# Minibinder design against 3-isopropylmalate dehydratase small subunit

The target was the small subunit of 3-isopropylmalate dehydratase from Bacillota.

Target sequence: MINVVEGRVWKFGDDLSTDLMMPASVMHGKVPKEKMKDHCMEANRPEFASSVVPGDILVAGKNCGCGSSRPASDRLKELGLSCIIAESFSAIFFRNSVSIGLPAIEVKGIAEFLADGDKAKVDFAAGSITNITTGKTLPFAPFPEEFSNLLSCGGVINLLKKEKEQGI

Starting binder sequence: MSEKILEILIKLNKYAEEHKGNNDPPDDDDFTEASLIDELFDAIKKGNIKAFKERIEKYLDSQ

Computed backbone of the complex, before any changes:
């Protein structure tokens, strides 16, 4: 069970597309896979990939993850983001994020609640987000139990890696 | 394990379709390197349980 995460808020706006998250040209093989995360958001926020600290939180507006580039969730998780919080998500980006163990939390009003650079704490079990910078708290609906369990296991890929390490 | 993963991903996909915003459909005719997760959901979309299980076995064999 993912219990509590805490980090700096990296705030983006509406329509944060998967093409903005991970440019298609980077994914087409000129950049080694292990270096692809270093190019996240390079067109719209060039300091992002080099400045993210493990535990940091991505905040976006409506339609987070729109567009066609599906592996963006993987690269964002590899940077160490602890979760993504948005006004709304595209269905494909949401399911891909959760399936790899990256929580994607839909919270109405989050764009007004968290500012870029704020420190925030997310308690997944309690369903609360604390803006540490302002001292205020906002509730959210916890994940359904089955998805919460998948997130706690670290996602499908992590389950498969553990299986190979333990008894293959 | 592959059967348990299949059940979870089917439910997650259904939940996402019912509760999340519409996507532009991805145009999968491009030959970008597909992730394991992309291929598993593609198998679910096509109802191809055999392909789903084979992809997991291929992943485990390559690790």
């Amino acid at each position: 069970m993912i219990n509590v995460v805490e980090g700096r808020v990296w705030k983006f706006g509406d329509d944060l597309s998967t093409d903005l998250m991970m440019p298609a040209s980077v994914m087409h093989g000129k950049v080694p896979k292990e270096k692809m995360k270093d190019h996240c958001m390079e067109a719209n926020r060039p300091e992002f990939a080099s400045s993210v600290v493990p535990g940091d939180i991505l905040v976006a507006g409506k339609n987070c993850g729109c567009g066609s580039s599906r592996p963006a969730s993987d690269r964002l998780k590899e940077l160490g983001l602890s979760c993504i919080i948005a006004e709304s998500f595209s269905a494909i980006f949401f399911r891909n994020s959760v399936s790899i163990g990256l929580p994607a939390i839909e919270v109405k009003g989050i764009a007004e609640f968290l500012a870029d650079g704020d420190k925030a704490k997310v308690d997944f079990a309690a369903g609360s987000i604390t803006n540490i910078t302002t001292g205020k708290t906002l509730p959210f609906a916890p994940f359904p139990e089955e998805f919460s369990n998948l997130l706690s296991c670290g996602g499908v890929i992590n389950l498969l890696k553990k299986e190979k390490e333990q008894g293959i | 394990m592959s059967e348990k993963i299949l059940e979870i991903l089917i439910k997650l996909n259904k939940y996402a379709e019912e509760h999340k915003g519409n996507n532009d459909p991805p145009d999968d005719d491009d030959f970008t390197e597909a992730s394991l997760i992309d291929e598993l959901f593609d198998a679910i979309k096509k109802g191809n349980i055999k392909a789903f299980k084979e992809r997991i076995e291929k992943y485990l064999d390559s690790q």

All structures and binding changes described here were predicted by computer, and none was measured experimentally.

## Round 1

The starting binder, the first parent, received phenylalanine in place of both Leu12 and Tyr15, arginine in place of Leu40 and tyrosine in place of Phe41. On the target, Leu12 had nestled among Phe94, Arg95, Val98, Ser99 and Phe147, Tyr15 met both phenylalanines, Leu40 grazed Val156, and Phe41 touched Arg95 and Ser99.

The variant ranked far worse and was dropped. It could not be placed reliably on the target, so any cause, such as crowding at position 12, remained conjecture.

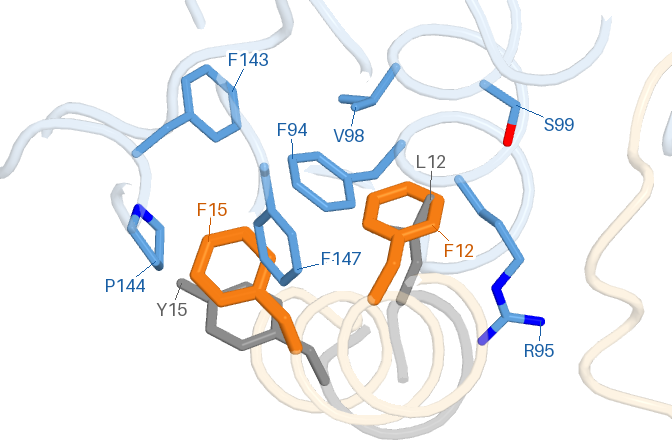
Phenylalanine in place of Leu12 and Tyr15 near the target's Phe94, Arg95 and Phe147, with old side chains gray, new ones orange and target residues blue. Each close-up shows one of several predicted models, with close polar atoms joined by dashes; the text counts only contacts that most of the models share.

## Round 2

Helix 1 took methionine in place of Ile5 and phenylalanine in place of Leu9. Both original residues touched the target's Val156, and Ile5 also met its Leu160.

Predicted affinity fell, and the parent stayed. Those contacts survived and Met5 added the target's Leu159, but binder Ile37 lost the target's Asn96 and Ile100. The larger side chains may have disturbed neighboring packing.

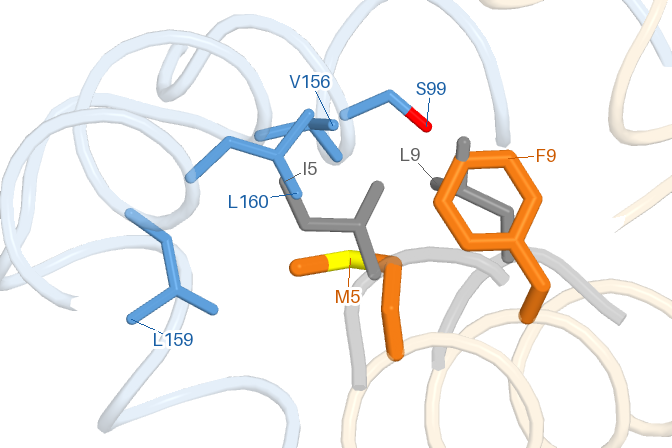
Methionine in place of Ile5 and phenylalanine in place of Leu9, near the target's Val156, Leu159 and Leu160.

## Round 3

Leucine went in place of both Ile5 and Ile37. The latter, in helix 2, had lain against the target's Asn96, Ser99, Ile100 and Val156.

The calculation disfavored the pair. Leu5 kept the old contacts, whereas Leu37 lost the target's Asn96 and Ile100, suggesting that isoleucine's branching fitted this surface better.

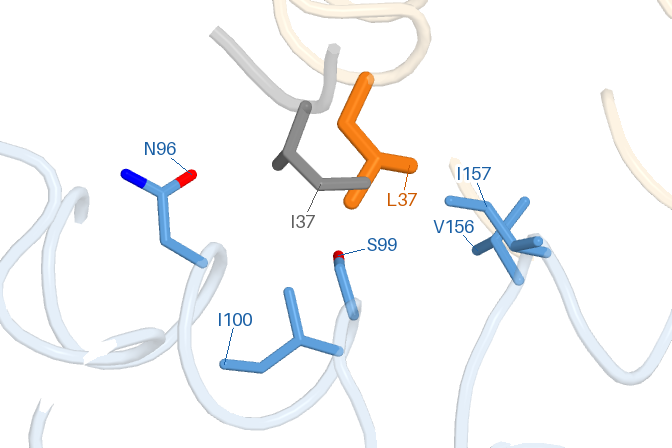
Leucine in place of Ile37, beside the target's Asn96, Ser99, Ile100 and Val156.

## Round 4

The mutations were lysine in place of Tyr15, tryptophan in place of His19, phenylalanine in place of Leu36 and leucine in place of Gln63. On the target, Tyr15 met Phe94 and Phe147, His19 brushed Glu106, Leu36 skimmed Ile157 and Leu160, and Gln63's backbone hydrogen-bonded to Lys164.

This set was predicted to weaken binding. Trp19 and Phe36 gained packing, and Trp19 hydrogen-bonded to the target's Glu106, but binder Lys20 lost its salt bridge there. The terminal hydrogen bond also disappeared, and charged Lys15 probably suited its aromatic neighbors poorly.

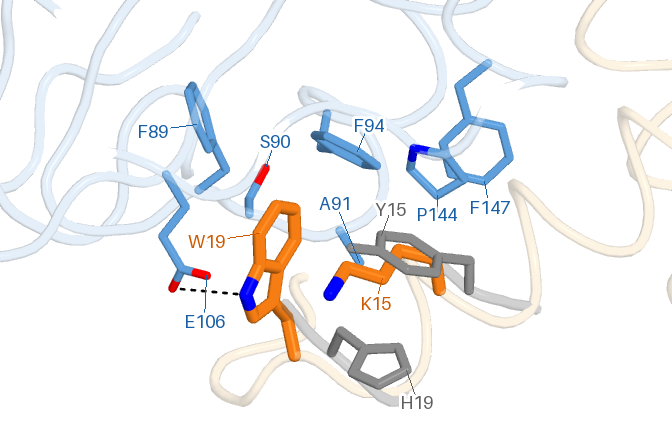
Tryptophan in place of His19 and lysine in place of Tyr15, near the target's Phe94, Glu106 and Phe147.

## Round 5

Serine was tried in place of Glu33, a loop residue salt-bridged to the target's Lys33, with methionine in place of Leu60, which touched the target's Leu160.

Both were predicted to be tolerated, though without a gain they were not kept. Ser33 made no lasting contact, while Met60 added the target's Lys164. The salt bridge appeared dispensable.

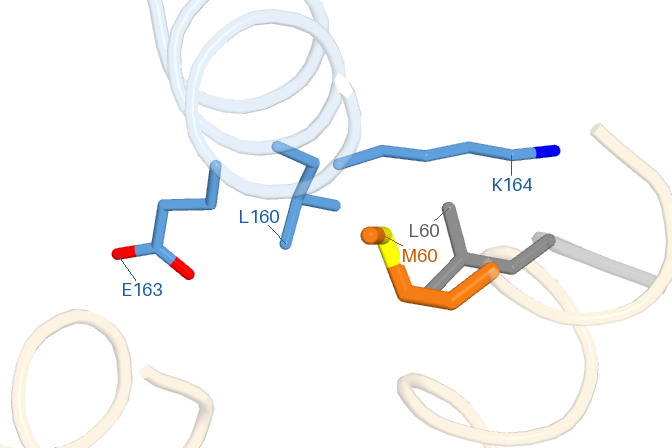
Methionine in place of Leu60, beside the target's Leu160 and Lys164.

## Round 6

This round put glutamate in place of Leu12, tyrosine in place of Asn13, isoleucine in place of Gly21 and tryptophan in place of Leu40. Leu12 filled the target's Phe94–Val98–Phe147 pocket and Leu40 grazed its Val156. Asn13 hydrogen-bonded to the target's Arg95, and Gly21 to the backbone of its Phe89 and Ala91.

The combination was predicted to be severely damaging, and no trustworthy complex emerged. Burying a charge at position 12 or straining the glycine loop could each have contributed.

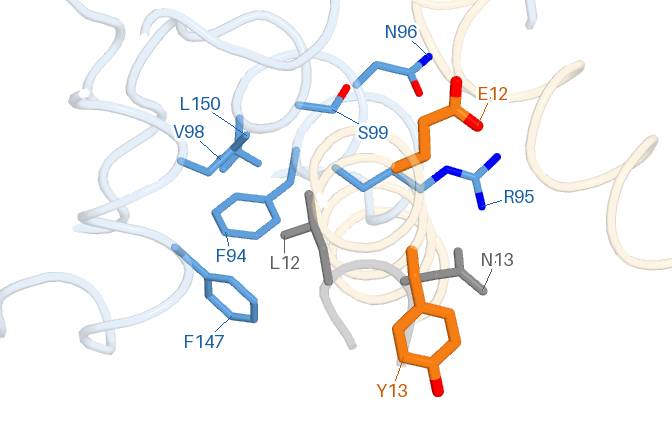
Glutamate in place of Leu12 and tyrosine in place of Asn13, overlaid on the parent's pose near the target's Phe94, Arg95 and Phe147.

## Round 7

Histidine was introduced in place of Lys11 and Asp38. Lys11 touched the target's Phe147 and formed a salt bridge with its Glu146, while Asp38 only brushed the target's Pro71 and Asn96.

Predicted affinity held steady, as did the parent. His11 retained the packing and hydrogen-bonded to the target's Glu146, perhaps making up for the salt bridge. His38 reached the target's Pro71 and Ser69 backbone.

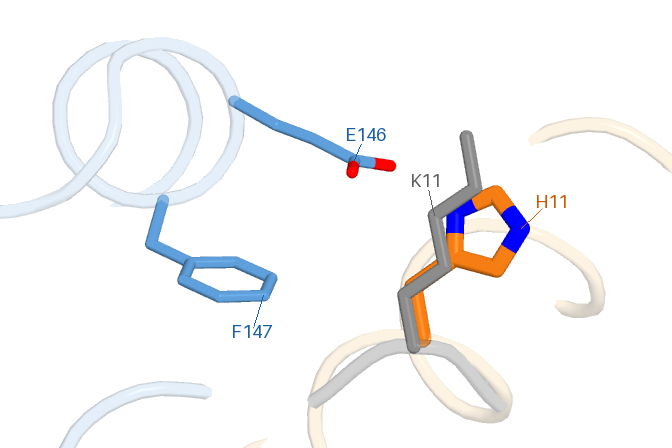
Histidine in place of Lys11, beside the target's Glu146 and Phe147.

## Round 8

The binder received leucine in place of Met1, which rested on the target's Glu163, and alanine in place of Asp24, which skimmed the target's Gly67.

It ranked worse than the parent. Leu1 added the target's Leu160 and Ala24 still skimmed the same glycine, so the contacts offered no explanation.

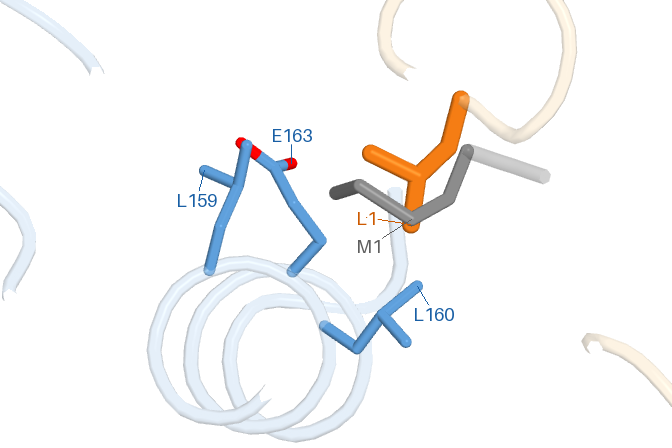
Leucine in place of Met1, near the target's Leu160 and Glu163.

## Round 9

Two loop mutations put glutamate in place of Asp27, which lightly touched the target's Ser68, and glutamine in place of Glu33, the partner of the target's Lys33.

The ranking hardly moved, and the parent was retained. Glu27 hydrogen-bonded to the target's Ser69 and Gln33 to the backbone of its Met27. Such loop bonds may gain little over bonding with water.

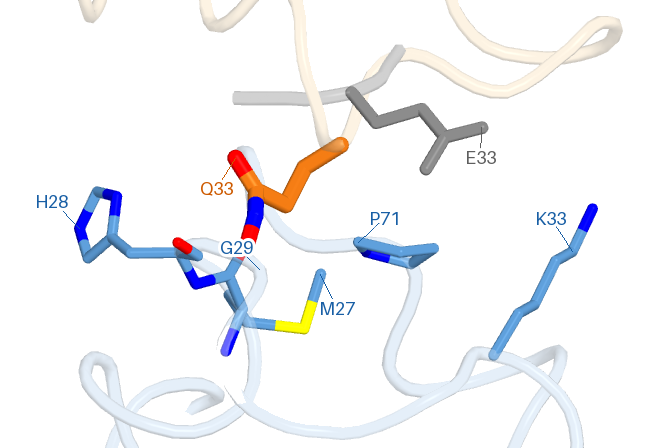
Glutamine in place of Glu33, near the target's Met27 and Lys33.

## Round 10

This variant had glycine in place of Ser2, tryptophan in place of Lys20, glutamate in place of Pro25 and tyrosine in place of Phe41. Ser2 and Pro25 lacked persistent contacts. On the target, Lys20 touched Ala91 and Phe94 and paired with Glu106, while Phe41 met Arg95 and Ser99.

The calculation favored the set, and it became the parent. Trp20 covered the target's Ser88, Phe89, Ala91 and Phe94 and hydrogen-bonded to its Glu106. Tyr41 and the Gly2 backbone hydrogen-bonded to the target's Ser99 and Glu163, respectively, while Glu25 stayed peripheral. Tryptophan's broad ring and NH donor plausibly helped, although no mutation was isolated.

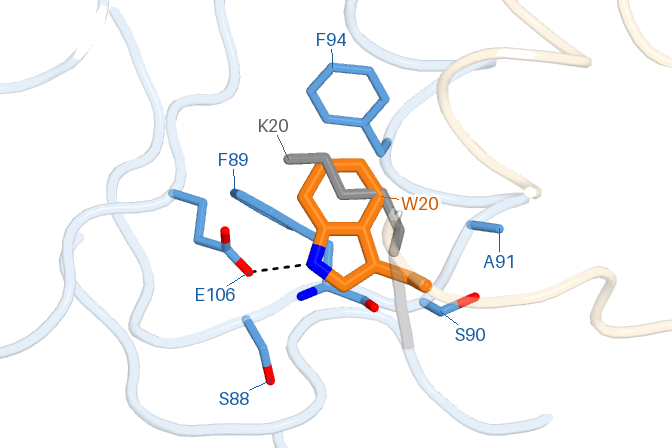
Tryptophan in place of Lys20, among the target's Phe89, Ala91, Phe94 and Glu106.

## Round 11

Tyrosine went in place of Leu9, which touched the target's Val156, and aspartate in place of Asn23, which touched its Ile92.

Predicted affinity fell sharply, and the parent stood. Tyr9 and Asp23 gained hydrogen bonds to the target's Ser99 and Ser90, respectively, but binder Trp20 lost the target's Ala91. As in round 2, a ring at position 9 may have been too bulky.

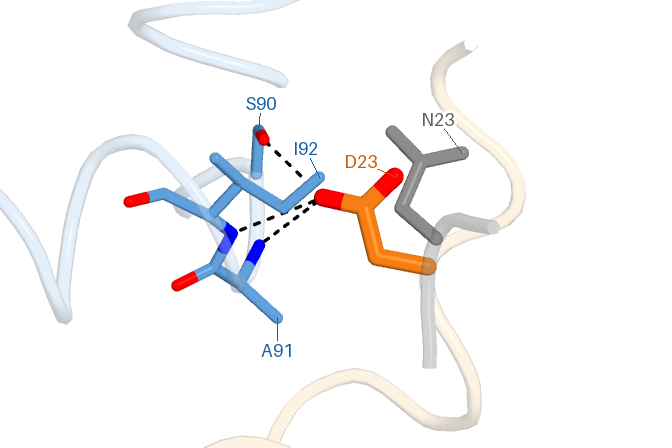
Aspartate in place of Asn23, beside the target's Ser90, Ala91 and Ile92.

## Round 12

The mutations were leucine in place of Trp20, which spanned the target's Phe89–Phe94–Glu106 patch, and glutamine in place of Ile56, a helix 3 residue against the target's Leu160.

Together they were predicted to be damaging. Leu20 lost the target's Ser88 and Phe89 and the hydrogen bond to its Glu106. Gln56 kept its contact, but an amide was probably a poorer partner for leucine.

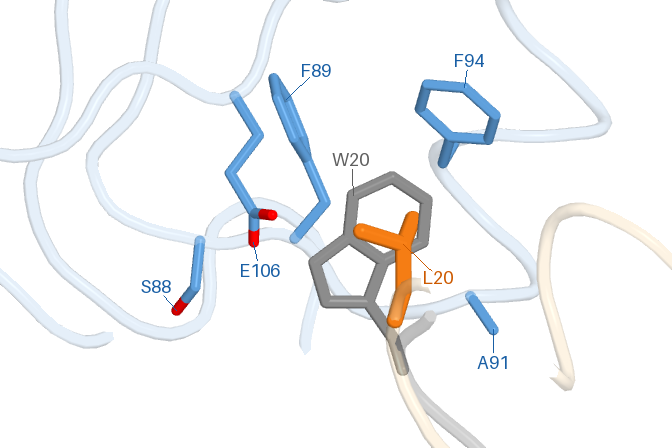
Leucine in place of Trp20, near the target's Phe89, Phe94 and Glu106.

## Round 13

Helix 1 received isoleucine in place of Leu12, which touched the target's Phe94, Arg95, Val98 and Phe147, and arginine in place of His19, which had no stable partner.

The pair was predicted to strengthen binding and was carried forward as the parent. Ile12 kept its contacts except the target's Phe94, and Arg19 only grazed the target's Glu106. Better pocket fit or charge attraction was possible, but the contacts did not clearly explain the gain.

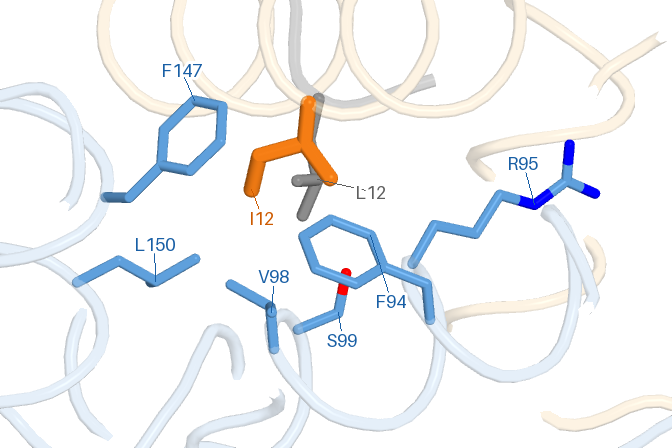
Isoleucine in place of Leu12, among the target's Phe94, Arg95, Val98 and Phe147.

## Round 14

This round put isoleucine in place of Ala16, glutamine in place of Glu25, glutamate in place of Asp30 and valine in place of Tyr59. On the target, Ala16 met Ala91, Glu25 brushed Ile92, and Tyr59 covered Ile157 and Leu160. Asp30 had no regular contact.

The variant ranked much worse. Ile16 added the target's Phe94 and Arg95, but binder Ile8, Leu9 and Ile12 each lost packing, as though the extra bulk had lifted helix 1. Val59 scarcely reached tyrosine's former partners.

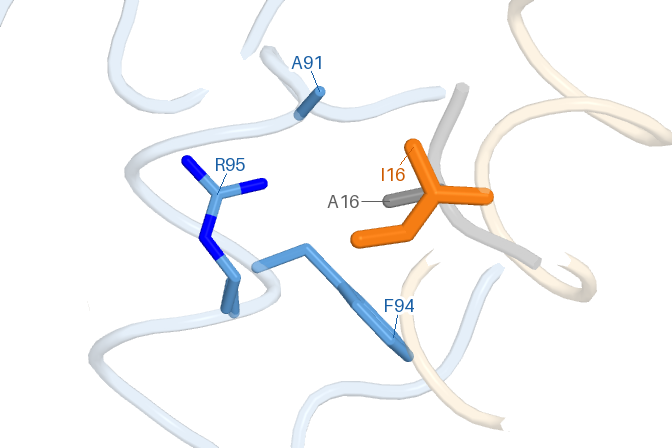
Isoleucine in place of Ala16, beside the target's Ala91, Phe94 and Arg95.

## Round 15

Leucine was tried in place of Ile8, which touched the target's Leu150, with lysine in place of Leu40, which grazed its Val156.

The calculation strongly disfavored them. Leu8 added the target's Glu146 and Phe147, but the binder shifted, Lys40 made no lasting contact, and Tyr41 lost its hydrogen bond. Every variant replacing Leu40 had fared very poorly, hinting that it supported the binder's fold, though it was never mutated alone.

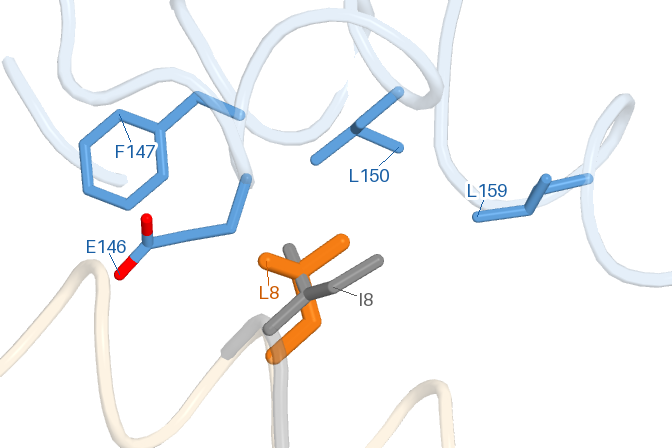
Leucine in place of Ile8, near the target's Glu146, Phe147 and Leu150.

## Round 16

The binder took histidine in place of Glu17 and Tyr59, phenylalanine in place of Trp20 and glutamate in place of Ile37. Glu17 had no steady partner. On the target, Trp20 hydrogen-bonded to Glu106, Ile37 touched Ser99 and Val156, and Tyr59 covered Ile157 and Leu160.

Predicted affinity fell, leaving the parent unchanged. Phe20 preserved the packing without the hydrogen bond, and both histidines made only glancing contact. Glu37 lost the target's Val156 and approached its Asp74, where repulsion was likely.

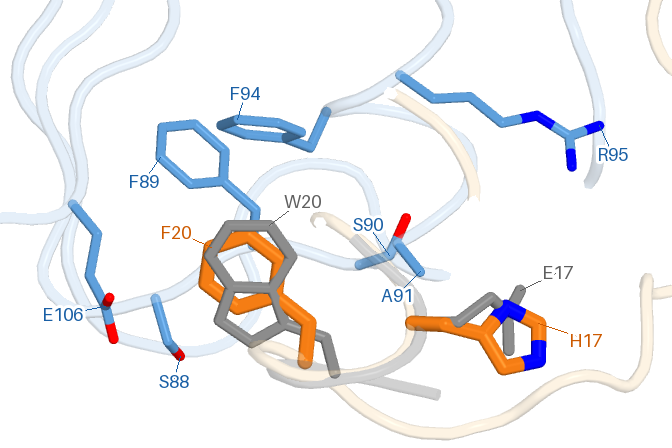
Phenylalanine in place of Trp20 and histidine in place of Glu17, near the target's Ala91, Phe94 and Glu106.

## Round 17

Proline went in place of Glu33, by then without a stable contact, and asparagine in place of Asp38, which brushed the target's Asn96.

They were predicted to be tolerated, with no gain, and were not kept. Pro33 lay against the target's Met27 and Pro71, and Asn38 hydrogen-bonded to its Ser69 and Asn96. Both positions again appeared permissive.

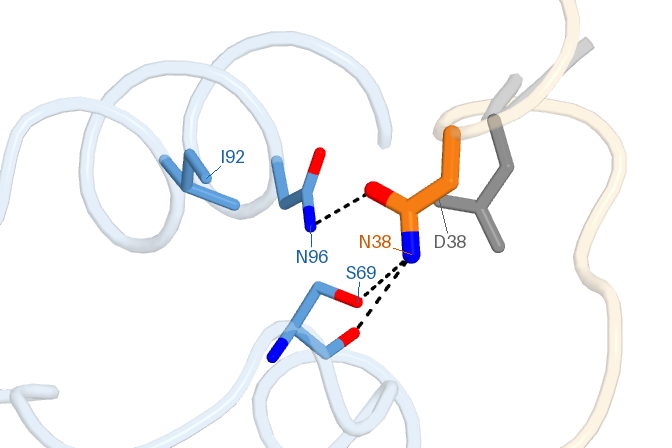
Asparagine in place of Asp38, beside the target's Ser69 and Asn96.

## What the predictions favored

The best design came from round 13 and ranked better than the start, with a confidently modelled interface. It carried Gly2, Ile12, Arg19, Trp20, Glu25 and Tyr41.

Final binder sequence: MGEKILEILIKINKYAEERWGNNDEPDDDDFTEASLIDELYDAIKKGNIKAFKERIEKYLDSQ

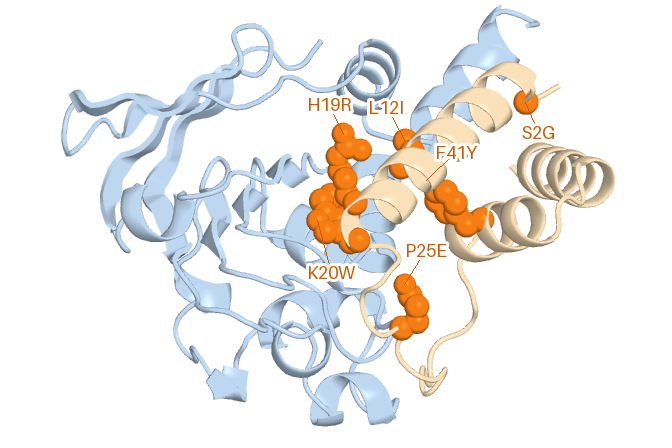
The final complex, with the target pale blue, the binder pale orange and side chains differing from the start as orange spheres.

Most mutations were made in groups, so preferences at single positions were inferences. Helix 1 carried much of the interface. The predictions favored a branched aliphatic residue at binder position 12 against the target's Val98 and Phe147, tyrosine at 15 against its Phe94, a small residue at 16, and tryptophan at 20 for both packing and a hydrogen bond to its Glu106.

The target's Leu150, Val156 and Leu160 suited the binder's hydrophobic Ile5, Ile8, Leu9, Ile37 and Ile56, along with Tyr59. Binder Asn13 and Tyr41 supplied hydrogen bonds to the target's Arg95 and Ser99, while positions 33 and 38 accepted varied side chains without predicted benefit.

The calculation disfavored variants with rings at binder position 9, phenylalanine or glutamate at 12, glutamate at 37, smaller residues at 59 or replacements for Leu40. Extra contacts often brought no predicted gain, and preserving the hydrophobic fit appeared to matter more.